# Fitting a nanobody to a charged helix

How does a binder grip a helix crowded with charged side chains that water already solvates well? That is the problem on this type II toxin-antitoxin RelE/ParE family toxin from Trichonephila, where acids and lysines surround a few hydrophobic residues beside a short strand. All structures and binding outcomes here are computed, not measured.

The target: MYTIVYAKTARDIFSNLCGRQKDHLELTKEKLVEDPYRHSKPLKGKDHKGVRSARFGRHRILLRVDQEMSQVTIVGGDDRGRVYLH

The starting nanobody: QVQLQESGGGLVQAGGSLRLSCVASGRPISNDVMVWFRQAPGKERKFVAAIGRSLTSYAESVKGRFTISRDNAKNTVHLQMNSLKPEDTAVYYCHSRRPDSTEPYWGKGTQVTVSS

Here is the predicted structure of the unmutated complex.
């Protein structure tokens, strides 16, 4: 089981989501609590080392996993087809 | 802070039904993501079902057999479990989390035993 936290610079990345998409985000986060490796994929590219993505609808959660701490850190998101690392 | 108390577990024959309840106290859970997890003996805790404000999600192994619902007026979440199988034998845990919070809360669990 994993704890989910937001990186300081990413705390508000999903603040503009509407109710249904906000629900979808939160349900997706619960799957990451269970197993972030099963429910995410590595983000490709050298500049994204250790970053994984999980989809919810047309959006993405960008995250890092700390296995020793059992912690998922949300570090960014996809906004309208663009990927932001914060 | 929130406290969660599960109830409704017990012994049931395969093919039977049970209805689990999770009552929250301390604060309203109407905006929380409410989740049922289960843990079989010697196994890791596994996701069963979740409910946000309106959307639901189910593990594939329970889809079509289990239904999660909430009653915000009673600060309660339910899990209706139909067509129970021996593989459903586990301790069932209620889990609550506010959106954008790192502060999850767990119930103590309720035992469900399905005999063949």
């Amino acid at each position: 089981m994993y704890t989910i936290v937001y990186a300081k610079t990413a705390r508000d990345i999903f603040s503009n989501l509407c109710g249904r998409q906000k629900d979808h985000l939160e349900l997706t986060k619960e799957k990451l609590v269970e197993d972030p490796y099963r429910h995410s994929k590595p983000l490709k590219g050298k500049d994204h080392k250790g970053v994984r993505s999980a989809r919810f609808g047309r959006h993405r959660i960008l995250l890092r996993v700390d296995q020793e701490m059992s912690q998922v850190t949300i570090v960014g998101g996809d906004d309208r087809g663009r990927v932001y690392l914060h | 802070q929130v406290q969660l108390q599960e109830s409704g577990g017990g012994l049931v024959q395969a093919g039977g039904s049970l209805r689990l309840s999770c009552v929250a106290s301390g604060r309203p859970i109407s905006n929380d993501v409410m989740v049922w997890f289960r843990q079989a003996p010697g196994k890791e805790r596994k996701f069963v079902a979740a409910i946000g404000r309106s959307l639901t999600s189910y593990a594939e192994s329970v889809k079509g057999r289990f239904t999660i619902s909430r009653d915000n007026a009673k600060n309660t979440v339910h899990l209706q479990m139909n067509s129970l199988k021996p593989e459903d034998t586990a301790v069932y845990y209620c889990h609550s989390r506010r959106p954008d919070s790192t502060e999850p809360y767990w119930g103590k669990g309720t035992q469900v035993t399905v005999s063949s």

Numbering is sequential along each chain, and every mutation is in the nanobody.

## Thr102 to Ile, Pro104 to Gly

In CDR3, Thr102 rests on target Val5, while Pro104 makes no lasting contact. The mutant is predicted to bind more weakly. No reliable pose emerges, so contacts cannot explain why.

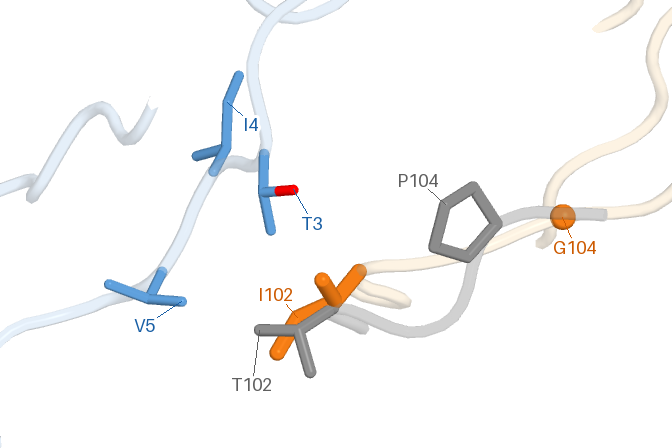
Thr102 to Ile and Pro104 to Gly near target Thr3, Ile4 and Val5, with old side chains gray, new ones orange and target residues blue. In every panel, a dashed line is a polar contact in that particular model; only those that persist from model to model count as bonds in the text.

## Ser57 to Phe, Asp100 to Gly, Thr102 to Asn

Ser57 in CDR2 grazes target Leu27 and Lys31, Asp100 pairs with target Lys29 near Glu26, and Thr102 meets target Val5. The result is a large predicted loss. The complex is uncertain, and no single mutation can be blamed.

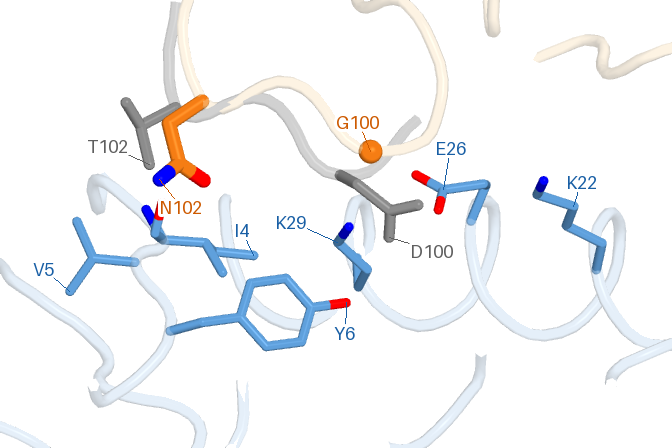
Asp100 to Gly and Thr102 to Asn near target Val5, Glu26 and Lys29.

## Leu55 to Ala

Leu55 in CDR2 lies against target Arg20, Asp23 and His24. Trimming it is computed to be unfavorable. Alanine keeps only the Asp23 contacts, and binder Arg97 loses its hydrogen bond to the target's Glu26 backbone. These losses apparently outweigh a new bond from Ser57 to target Lys31.

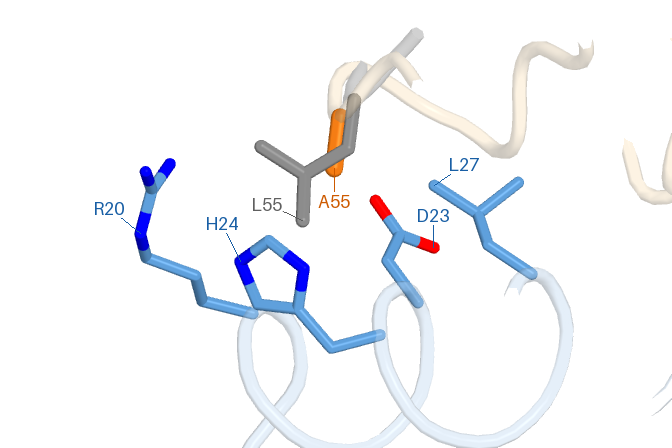
Leu55 to Ala beside target Arg20, Asp23 and His24.

## Ser54 to His, Leu55 to Arg

Both original residues hydrogen-bond to target Asp23. This mutant is expected to be a much weaker binder. It cannot be placed reliably; perhaps the larger side chains crowd CDR2 against the helix.

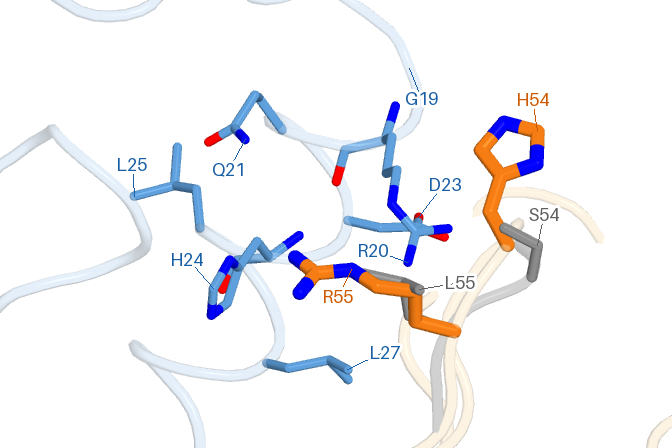
Ser54 to His and Leu55 to Arg, overlaid on the earlier pose near target Arg20, Asp23 and His24.

## Gly52 to Leu, Pro99 to Ala, Asp100 to Gly

Gly52 in CDR2 skims target Asp23 and Leu27. Pro99 leans on target Glu26, whose negative charge lies near binder Asp100. The combination is predicted to bind more tightly and becomes the best design so far.

Leu52 covers target Asp23, Glu26 and Leu27, and the Gly100 backbone hydrogen-bonds to that glutamate. Binder Arg53 gains a salt bridge to target Asp23, replacing hydrogen bonds from itself and Ser54. Filling a gap and relieving repulsion may both help, though their contributions cannot be separated.

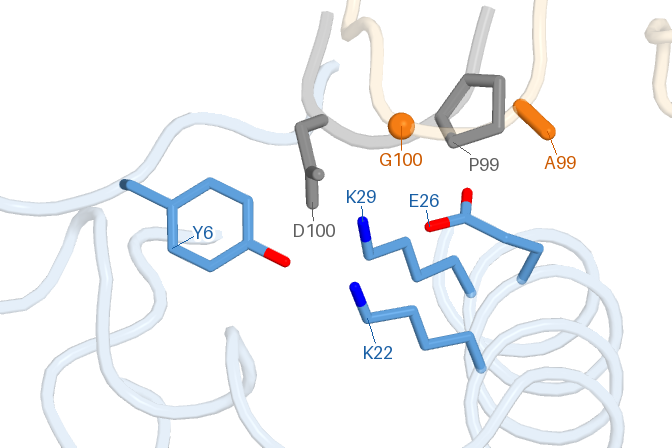
Pro99 to Ala and Asp100 to Gly near target Glu26 and Lys29.

## Arg53 to Lys, Leu55 to Phe, Thr102 to Tyr

Arg53 now pairs with target Asp23, Leu55 touches target Asp23, His24 and Leu27, and Thr102 meets target Ile4. Replacing all three is computed to be strongly unfavorable. Without a dependable pose, crowding by the aromatic rings is only a guess.

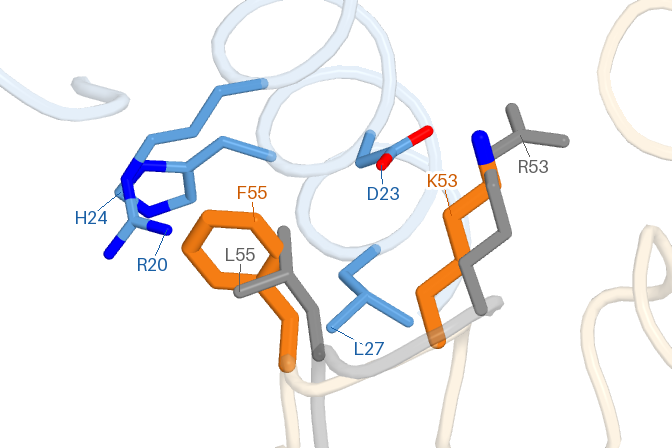
Arg53 to Lys and Leu55 to Phe near target Asp23, His24 and Leu27.

## Thr56 to Asn, His95 to Val

Thr56 brushes target Leu27, while His95 in CDR3 hydrogen-bonds to target Glu30. Here we get a predicted loss. Asn56 stays peripheral, but Val95 has no steady contact and Arg97 loses its bond to the target backbone. Losing a partner for Glu30 is a plausible cause.

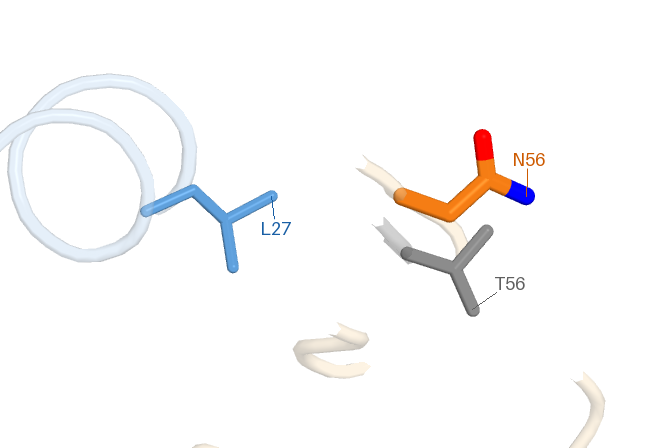
Thr56 to Asn beside target Leu27.

## Leu55 to Ala, Thr102 to Asn

Leu55 spans target Asp23, His24 and Leu27, and Thr102 sits against target Ile4. The pair brings a predicted gain and is carried forward.

Ala55 touches target His24, while Asn102 hydrogen-bonds to the target's Ile4 backbone. Since alanine alone is a predicted loss in the starting design, the difference may come from that new bond, or from Leu52 now supplying nearby packing.

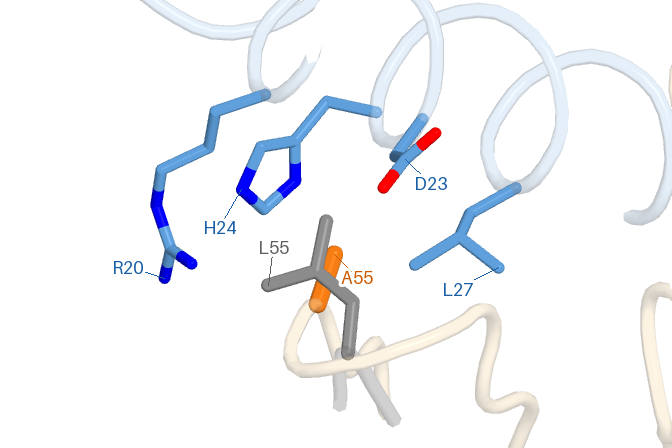
Leu55 to Ala near target Asp23, His24 and Leu27.

## Leu52 to Ser

In the best design so far, Leu52 presses against target Asp23 and Glu26. With serine, the nanobody is predicted to bind far more weakly. Ser52 hydrogen-bonds to target Asp23 and touches Leu27 but leaves Glu26, while binder Ala55 and Ser57 lose contacts. Leucine's bulk probably seats the whole loop.

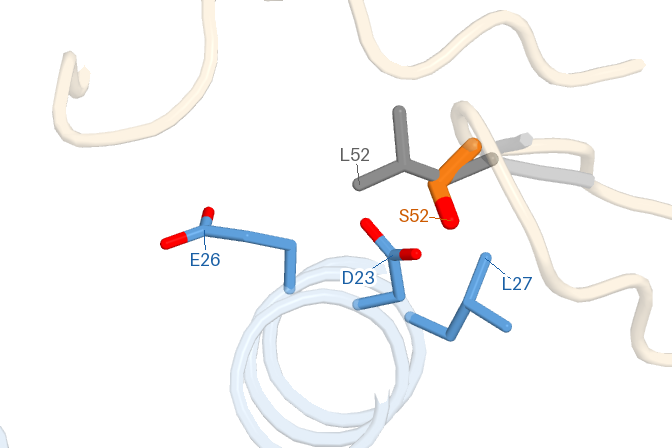
Leu52 to Ser among target Asp23, Glu26 and Leu27.

## Leu52 to Lys

The same leucine, lying against two target acids, now gives way to a positive charge. This is computed to be highly unfavorable. Lys52 forms a salt bridge with target Asp23, but binder Arg97 and Gly100 lose their bonds to target Glu26. One new ion pair seems a poor trade for that network.

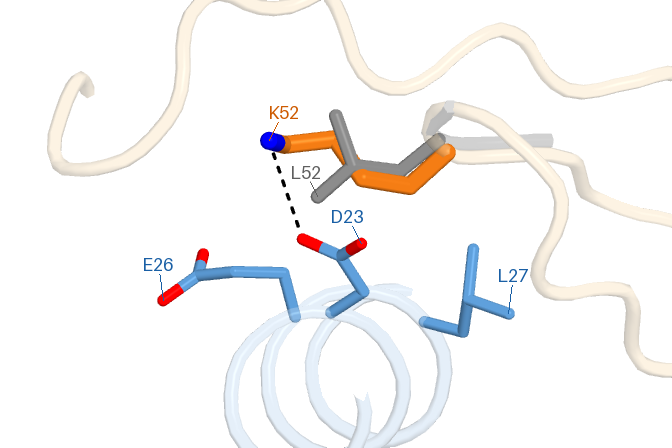
Leu52 to Lys among target Asp23, Glu26 and Leu27.

## Leu52 to Lys, Ser54 to Trp, Thr56 to Met

Leu52 covers the two acids, Ser54 skims target Arg20, and Thr56 grazes target His24 and Leu27. The predicted loss is large. Trp54 and Met56 remain marginal, and Lys52 again pairs with target Asp23 as hydrogen bonds to Glu26 vanish. The lysine probably suffices to explain this.

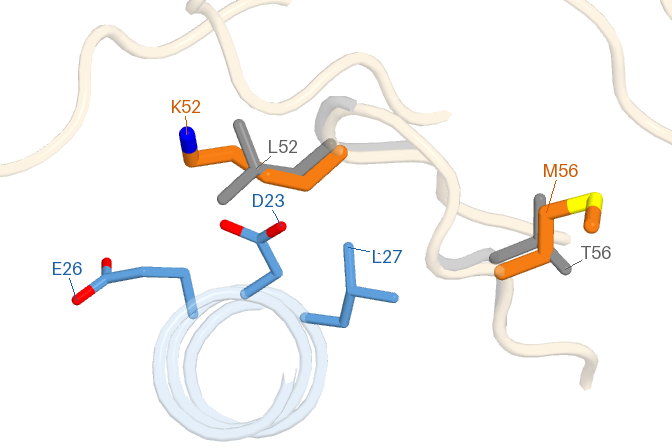
Leu52 to Lys and Thr56 to Met near target Asp23, Glu26 and Leu27.

## His95 to Arg

At this stage His95 scarcely reaches target Glu30. The mutant is expected to be a stronger binder and becomes the best design so far. Arg95 makes a salt bridge with that glutamate and rests on target Val33. Its length and dependable positive charge likely suit the gap.

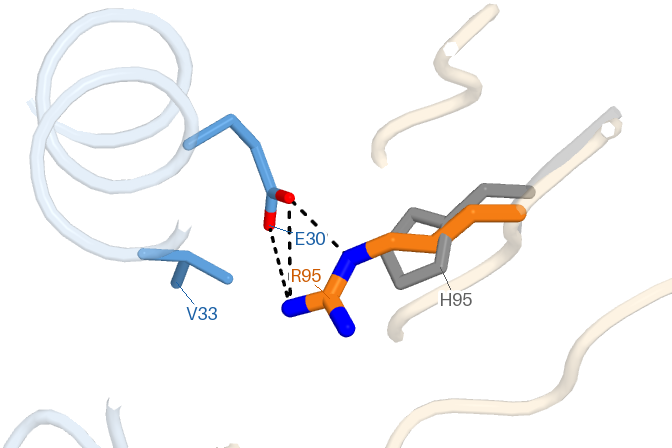
His95 to Arg beside target Glu30 and Val33.

## Thr56 to Leu, Ala99 to Tyr

Thr56 lightly touches target His24 and Leu27, as Ala99 does target Glu26. Enlarging both is computed to be unfavorable. Leu56 adds little, and Tyr99 lies against target Glu26 while Gly100 loses its hydrogen bond there. The ring may displace the loop.

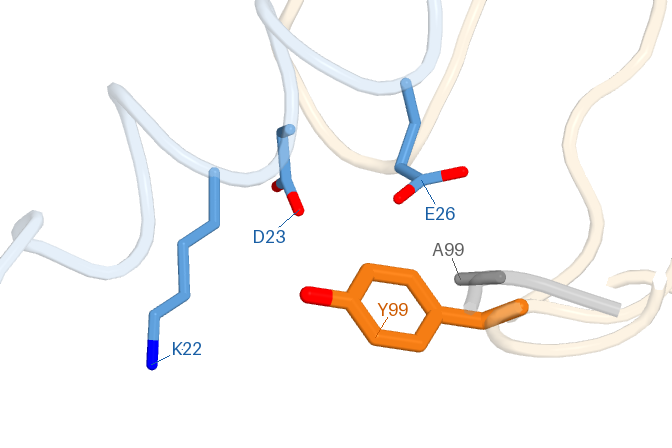
Ala99 to Tyr near target Lys22, Asp23 and Glu26.

## Arg95 to Phe

Arg95 engages target Glu30 and Val33. The phenylalanine mutant is predicted to bind much more weakly. The ring hardly reaches the glutamate, and binder Val35, Phe37 and Phe47 each lose a packing contact. Bulk apparently cannot replace charge here.

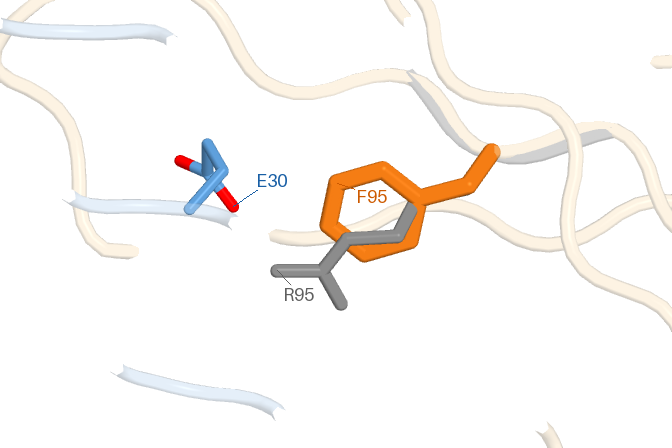
Arg95 to Phe beside target Glu30, with the old binder overlaid on the new pose.

## Leu52 to Lys, Arg97 to Pro

Leu52 rests on target Asp23 and Glu26, while Arg97 bridges target Glu26 and Glu30. We see a large predicted loss, with no trustworthy pose. Proline cannot make those salt bridges, but Lys52 is already costly alone, so proline's share is unknown.

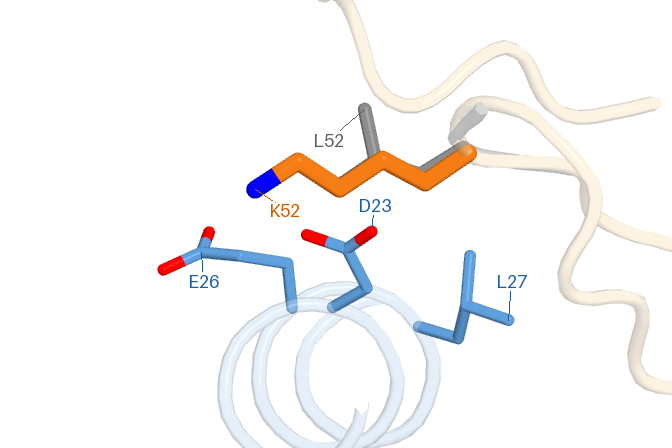
Leu52 to Lys, overlaid on the earlier pose near target Asp23, Glu26 and Leu27.

## Tyr58 to Phe

Tyr58 in CDR2 makes a backbone hydrogen bond to target Lys31. Predicted binding is essentially unchanged, and tyrosine stays. Phe58 only brushes the lysine, suggesting that neither the hydroxyl nor that bond matters much.

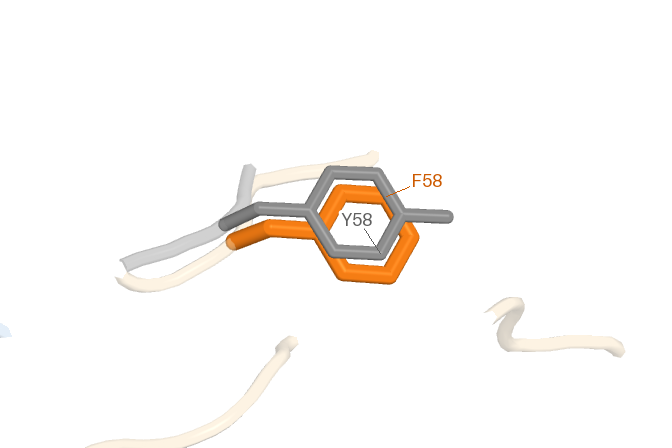
Tyr58 to Phe, with no target residue close enough to be drawn.

## What this target wants

The best design overall carries Gly52 to Leu, Leu55 to Ala, His95 to Arg, Pro99 to Ala, Asp100 to Gly and Thr102 to Asn. It is predicted to bind far more tightly than the start.

Its sequence: QVQLQESGGGLVQAGGSLRLSCVASGRPISNDVMVWFRQAPGKERKFVAAILRSATSYAESVKGRFTISRDNAKNTVHLQMNSLKPEDTAVYYCRSRRAGSNEPYWGKGTQVTVSS

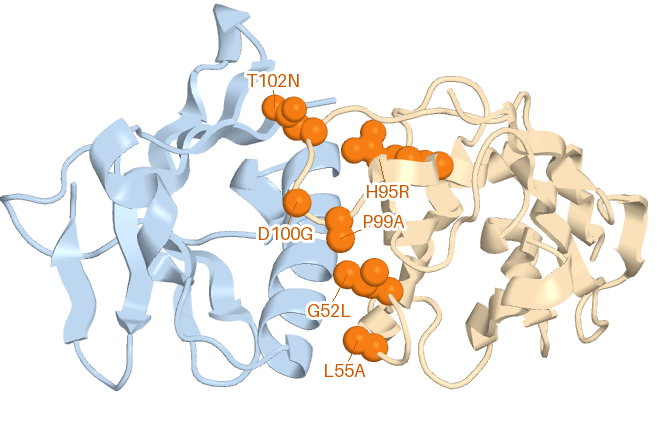
The final complex, with the target pale blue, the binder pale orange and mutated side chains as orange spheres.

The predictions favor long, positive side chains facing the helix's acids: Arg95 at target Glu30, Arg97 at target Glu26 and Glu30, and Arg53 at target Asp23, although only position 95 is tested alone. At position 52 they favor hydrophobic leucine, even between acids. Around this core, binder Val33, Val35 and Phe47 lie on the helix, Ser57 bonds to target Lys31, and Phe37 and Trp106 cover target Met1.

Small residues at 55, 99 and 100 and asparagine at 102 are favored only in combinations, and the Asn102 bond is not a steady feature of the final model. The predictions argue against serine or lysine at 52, hydrophobic replacements at 95 and, more tentatively, added bulk at 54 to 57 or 99. Above all, they favor new contacts that preserve the network around target Glu26 and Glu30.